Mutation review of a nanobody against a Priestia disulfide oxidoreductase

The target is a disulfide oxidoreductase from Priestia, possibly a single domain of it.

Target sequence: MSQKAVVNICVYGAEVICASCVNAPSSKDTFEWLKAALSRKYGQHCFDFIYVDINEQQSDREQTDMCKRILEEEFFYPLVTINGEIAGEGHIQLSHLHQKLQQLV

Starting nanobody, numbered sequentially and not by an antibody scheme: QWQLVESGGGLVQAGGSLRLSCTASGFTNRIYDMGWYRQTAGNEREWVAFIFADGDTAYADSVKGRFTISRDNAKNTVYLQMNSLKPEDTAVYYCATLDYSNGILSMYWGQGTPVTVSS

Structure prediction before any mutation:
Amino acid sequence: MSQKAVVNICVYGAEVICASCVNAPSSKDTFEWLKAALSRKYGQHCFDFIYVDINEQQSDREQTDMCKRILEEEFFYPLVTINGEIAGEGHIQLSHLHQKLQQLV
Amino acid sequence: QWQLVESGGGLVQAGGSLRLSCTASGFTNRIYDMGWYRQTAGNEREWVAFIFADGDTAYADSVKGRFTISRDNAKNTVYLQMNSLKPEDTAVYYCATLDYSNGILSMYWGQGTPVTVSS
């Protein structure tokens, strides 16, 4: 059975400066790892991956609103959305993303 | 605790090749996902390649077809074979482990090995 709609995956993040957190991945490290891991499991053609730096100006209203909410500390970054729906924040668990993705791919 | 040591960096002319090594010590007997990254002065660290625990690989678009990541599990060593080098490949190259065993990604970094590609 084939479900062919492209799934939008957006990772909102910022550069992490943490002198005591030597083992923590940056938001960008999380994005690159998720992109590689998900593309490997499902196929790259299933997804449109976008990284959004929350400290940069966005032309998209939805992205602008989300960046404001993260900067106002409503959510932790990195924040992952799947088709605009929040799927994880802070410490991203791949198993939770797979559960969400099973309905879409 | 993880200790990662990169080696193999140096000066090479454009079009040349280098093979980087990253040897891990002080770790469990588990095989982890491993990656290579690079960083130029004043810029963010850039992902280069991953090798997954089961041997699958992934590459950044800028290095596809030129770089090959591989591993020798008996030696706890990951390699990055860099061919057709360009001046744009000049950077300090870092290896990292990607530890996902508790369901949350953690990364452990090496000290880096500098690579200079002259034109």

All structures here are modeled, and every effect on binding is a prediction drawn from them, not a measurement.

The first mutant, D33A/D56G/A58V, ranks far lower than the starting design, which remains the running best. In the starting binder, D56 in CDR2 lies against target R40 and forms a salt bridge with it, while binder D33 and A58 only graze target W33 and A36, respectively. The mutant cannot be placed reliably on the target, so there are no new contacts to show which mutation is responsible.

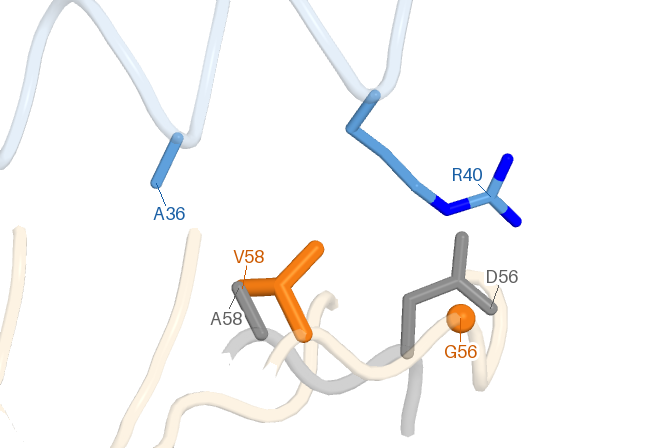
Binder mutations D56G and A58V near target A36 and R40, with old side chains in gray, new ones in orange and target residues in blue. In every panel, a dashed line is a polar contact in that particular model; the description keeps to bonds found in a majority of the models.

D56G/S106L is predicted to improve binding and becomes the running best. Glycine at binder position 56 gives up its salt bridge and most of its contact with target R40, although binder D54 still pairs with that arginine. In CDR3, S106 only brushes target N23 and P25, whereas the larger leucine rests against N23. Binder D33 also gains a hydrogen bond to target W33. Neither mutation can be credited alone, but the salt bridge from position 56 appears dispensable.

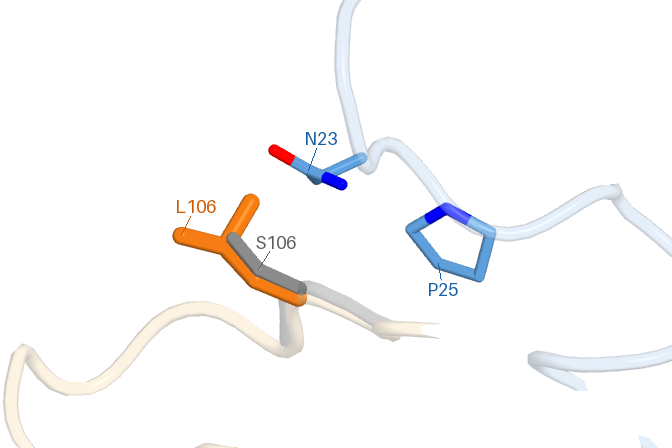
Binder mutation S106L beside target N23 and P25.

D33S/D54E/Y108W is predicted to bind far worse than the running best and is dropped. Serine at binder position 33 loses the hydrogen bond to target W33. Glutamate at 54 keeps the negative charge but loses the salt bridge to target R40, which suggests that this pairing depends on side-chain length as well as charge. Tryptophan at 108 keeps the tyrosine's contact with target N23 and adds a hydrogen bond, a gain that the two losses may outweigh.

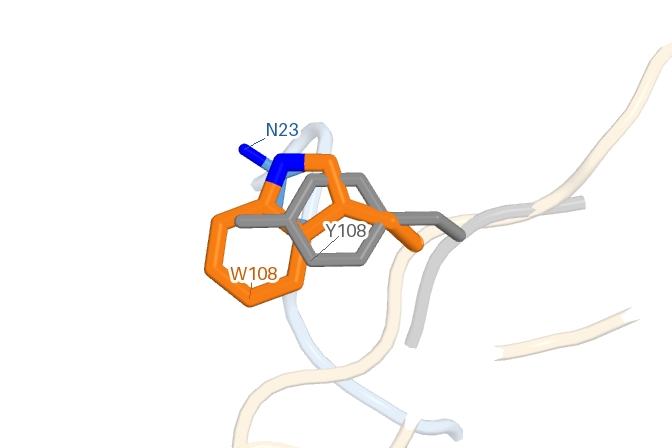
Binder mutation Y108W beside target N23.

Y100T/G103D/M107V, all in CDR3, ranks far higher and is carried forward with D56G/S106L as the running best. The contacts change most at binder position 103, where glycine only skims target I92, Q93 and L94. Aspartate settles against target Q93, L94 and S95, with a hydrogen bond between its backbone and that of L94 and further hydrogen bonds to S95, including its backbone. A short acidic side chain is a good acceptor for such backbone NH and hydroxyl groups.

Binder T100 still contacts target W33 and L94, as the tyrosine does. Binder V107 keeps the main-chain hydrogen bond to target N23 and the contact with P25, but lacks the methionine's contact with D29. The new bonds at 103 are a plausible source of the gain, though no mutant isolates them.

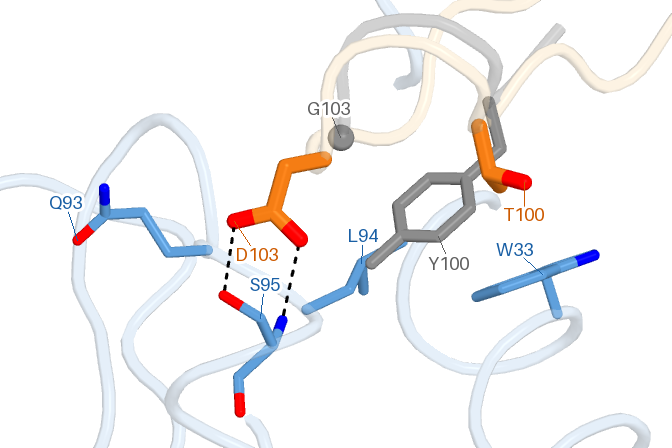
Binder mutations G103D and Y100T with target W33, Q93, L94 and S95.

F52L/L98F is predicted to be tolerated, ranking about level with the running best, which stays in place. Binder F52 spans target A36, A37 and R40, while leucine keeps only R40. Phenylalanine at 98 meets target W33 as the leucine does, and binder D54 gains close contact with R40. Either both mutations matter little or their effects cancel.

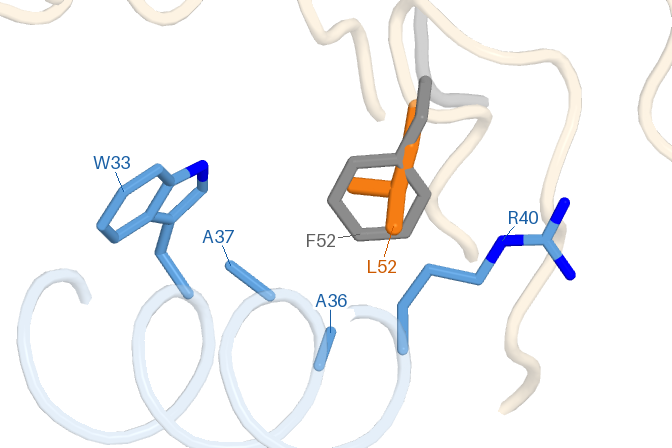
Binder mutation F52L with target W33, A36, A37 and R40.

F50Y/L98M/V107F is predicted to impair binding and is not kept. Tyrosine at binder position 50 retains target E32, W33 and A36 and adds a hydrogen bond to the W33 backbone. Methionine at 98 still meets target W33. Phenylalanine at 107 keeps the valine's interactions with target N23 and P25 and also reaches D29. Since contacts are only kept or added, they do not explain the decline.

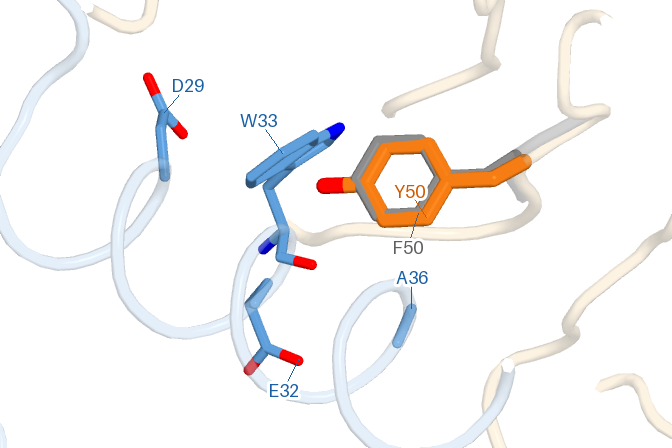
Binder mutation F50Y with target D29, E32, W33 and A36.

With D33W/L105N, the design ranks far lower, and the running best is unchanged. Binder D33 makes only glancing contact with target W33 in the running best, while binder L105 sits against target P25 and W33. The mutant has no trustworthy modeled complex. A polar asparagine may suit those two rings poorly, or a bulky tryptophan in CDR1 may crowd the interface.

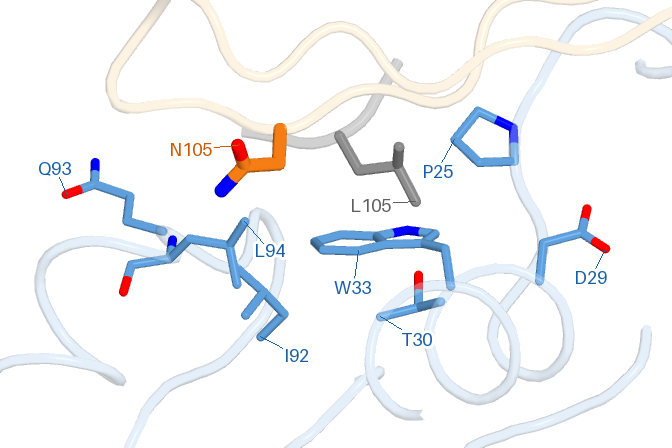
Binder mutation L105N among target residues including P25, D29, T30 and W33.

D54Q/I104F/L105T is predicted to be severely damaging and is set aside. Before mutation, binder D54 forms the salt bridge with target R40, binder I104 leans on target H91, and binder L105 covers target P25 and W33. The mutant's position is too uncertain to read contacts from. Glutamine lacks the charge for a salt bridge and threonine offers less nonpolar surface than leucine, so both are suspects, although the larger ring at 104 may also contribute.

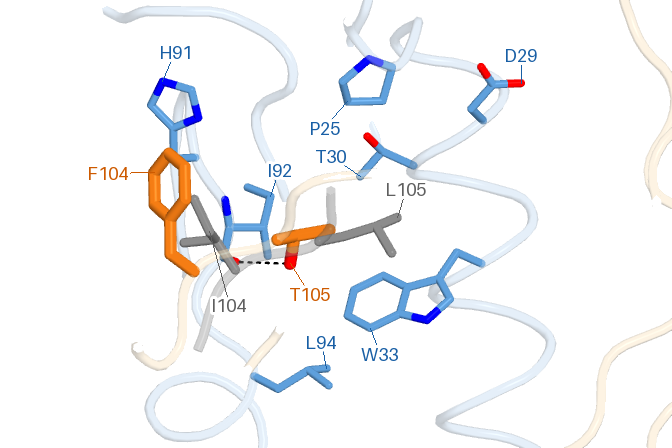
Binder mutations I104F and L105T among target residues including P25, W33 and H91.

L106Y/V107S ranks far below the running best and is discarded. Binder L106 now has only marginal contact with target N23 and P25, and tyrosine makes fuller contact with N23. Serine at 107 preserves both the main-chain hydrogen bond to target N23 and the contact with P25. The contacts offer no clear cause, though serine may be a poorer partner than valine for the nonpolar proline ring.

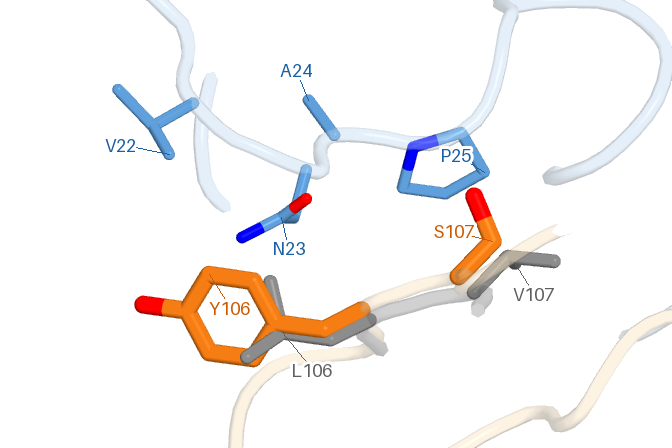
Binder mutations V107S and L106Y along target V22, N23, A24 and P25.

G56E/T100Y is predicted to bind worse, so the running best stands. Glutamate at binder position 56 lies against target R40, which glycine hardly reaches, but forms no salt bridge. The restored tyrosine at 100 touches target W33 and L94, as threonine does. No lost contact accounts for the result, and either mutation could be the cause.

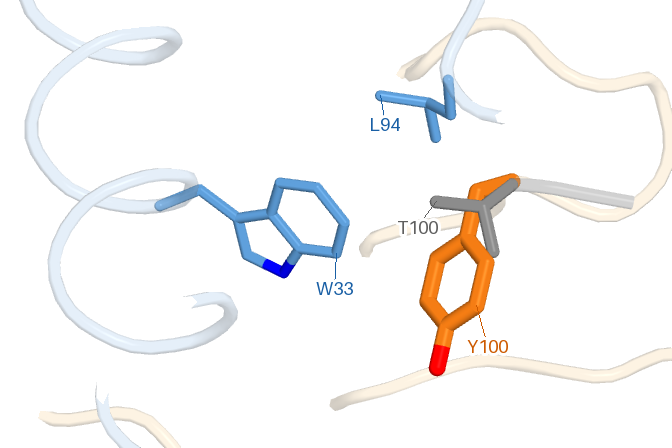
Binder mutation T100Y with target W33 and L94.

G56E/T100D is predicted to impair binding greatly and is also left behind. No dependable placement emerges to compare with the contacts of binder T100 on target W33 and L94. This mutant differs from the previous one only at position 100, so aspartate appears worse there than tyrosine, at least alongside E56. The likely reason is the cost of burying a charge against two hydrophobic side chains.

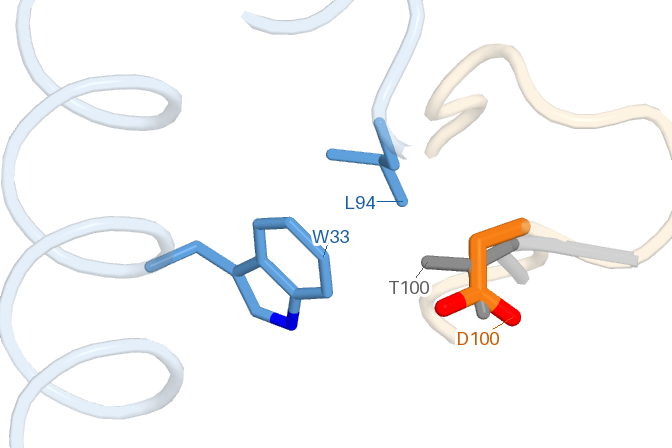
Binder mutation T100D with target W33 and L94.

F52Y/D103F/L106I ranks far lower and is not adopted. In the running best, binder F52 covers target A36, A37 and R40, binder D103 hydrogen-bonds to target L94 and S95, and binder L106 is peripheral. The mutant's arrangement on the target is unresolved. Phenylalanine cannot reproduce an aspartate's side-chain hydrogen bonds, which is one plausible cause, but the added hydroxyl at 52 and the altered branching at 106 cannot be excluded.

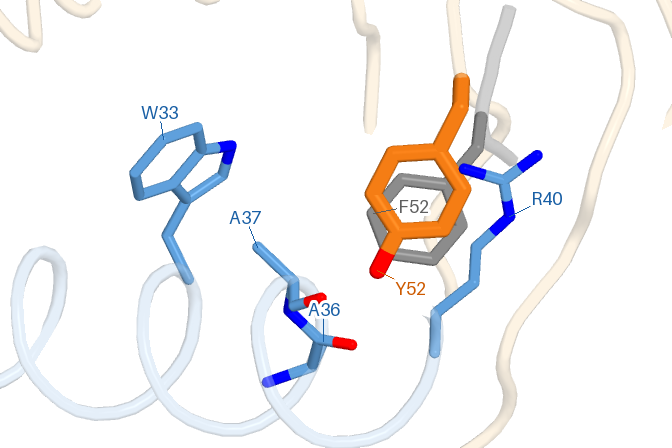
Binder mutation F52Y with target W33, A36, A37 and R40.

For G56E/I104R, the prediction is far worse binding, and the running best holds. Binder E56 again rests against target R40. Arginine at 104 keeps the isoleucine's contact with target H91 and adds a hydrogen bond to it. These added contacts leave the drop unexplained, although confining a flexible, charged arginine may cost more than its hydrogen bond returns.

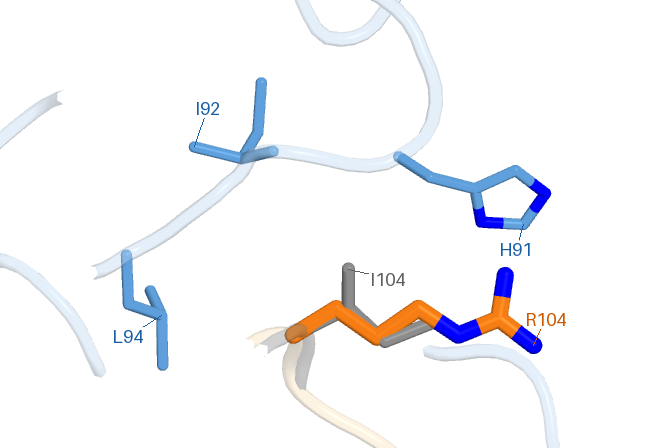
Binder mutation I104R with target H91, I92 and L94.

T100W/V107F is predicted to be highly damaging and is rejected. Tryptophan at binder position 100 still meets target W33 and L94, and phenylalanine at 107 adds target D29 to the valine's partners. The losses lie elsewhere: binder F50 parts from target E32, binder L105 parts from target W33, and binder D103 trades its backbone-to-backbone bond with target L94 for a different hydrogen bond to that backbone. The two large rings may be displacing other parts of the interface.

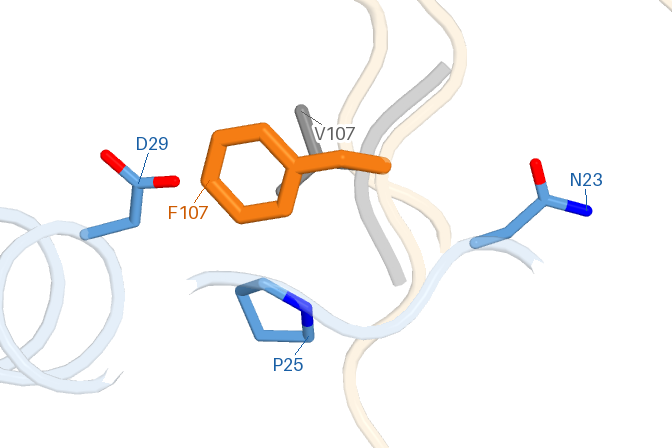
Binder mutation V107F with target N23, P25 and D29.

D33N/F50N/F52H ranks far lower, leaving the running best as it is. Asparagine at binder position 50 exchanges the phenylalanine's contacts with target E32, W33 and A36 for a hydrogen bond to D29, while binder N33 and H52 make no lasting target contact. The nanobody shifts, and its framework finds new partners: binder Y37, E44 and R45 meet target D29, A19 and I17, respectively. Meanwhile, binder W47 leaves target E32 and binder E44 leaves target E15. This suggests that the CDR2 phenylalanines help seat the binder on the target helix.

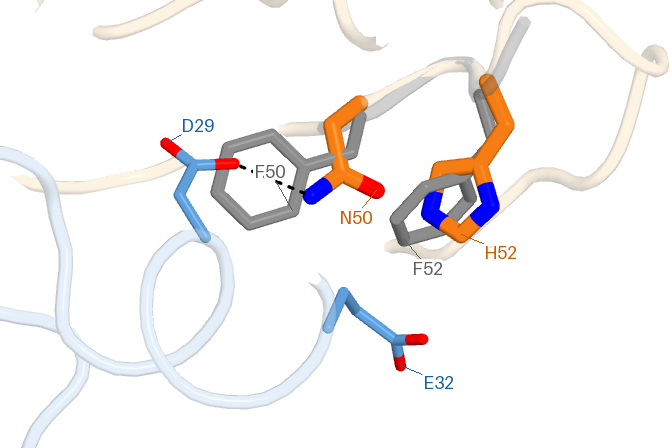
Binder mutations F50N and F52H near target D29 and E32, with the old binder laid onto the new pose.

F50W/F52Y/G56Y is predicted to bind far worse and is not carried forward. Binder F50 and F52 together cover target E32, W33, A36, A37 and R40, with binder G56 at the fringe of R40. The mutant yields no reliable binding geometry. All three mutations add bulk along the same helix, so crowding is a reasonable inference.

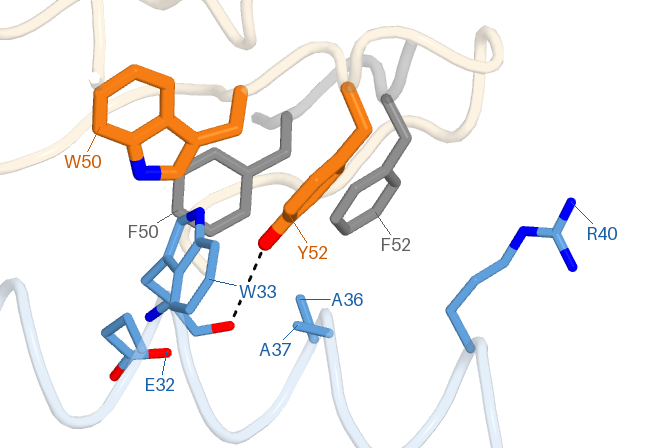
Binder mutations F52Y and F50W with target E32, W33, A36, A37 and R40.

The best design overall carries D56G/Y100T/G103D/S106L/M107V. It ranks far higher than the starting design, and its interface is predicted with moderate confidence.

Final sequence: QWQLVESGGGLVQAGGSLRLSCTASGFTNRIYDMGWYRQTAGNEREWVAFIFADGGTAYADSVKGRFTISRDNAKNTVYLQMNSLKPEDTAVYYCATLDTSNDILLVYWGQGTPVTVSS

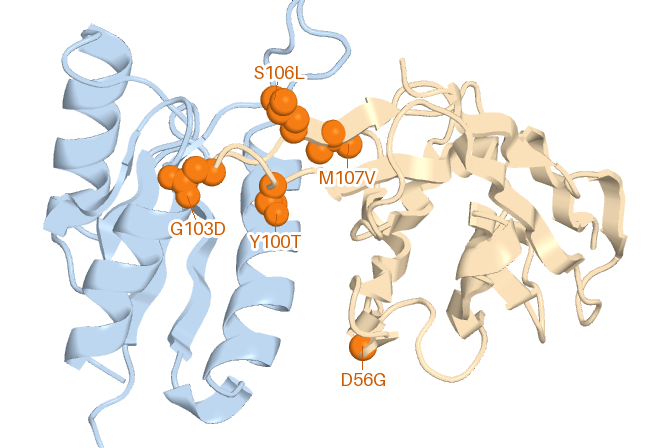
The whole final complex, with the target in pale blue, the binder in pale orange and side chains that differ from the start as orange spheres.

The predictions favor a binder that surrounds target W33 with uncharged, largely nonpolar side chains, here F50, L98, T100 and L105. Along the same target helix, they favor binder W47 against E32, a hydrophobic residue at 52 (phenylalanine, or leucine when paired with L98F), and aspartate at 54 to pair with R40, with glycine sufficient at 56. In CDR3, the preferred arrangement has aspartate at 103 hydrogen-bonded to target L94 and S95, isoleucine at 104 against target H91, and a compact valine at 107 that touches target P25 while its backbone bonds to N23.

The predictions disfavor mutants that place polar residues at binder positions 50 or 105, put charge at 100 or 104, replace D54 or D103, or add larger rings at several interface positions together. Because every mutant combines mutations, these are leads about individual positions and not isolated effects. Extra contacts alone are a poor guide, since several mutants gain a hydrogen bond and are still predicted to bind worse.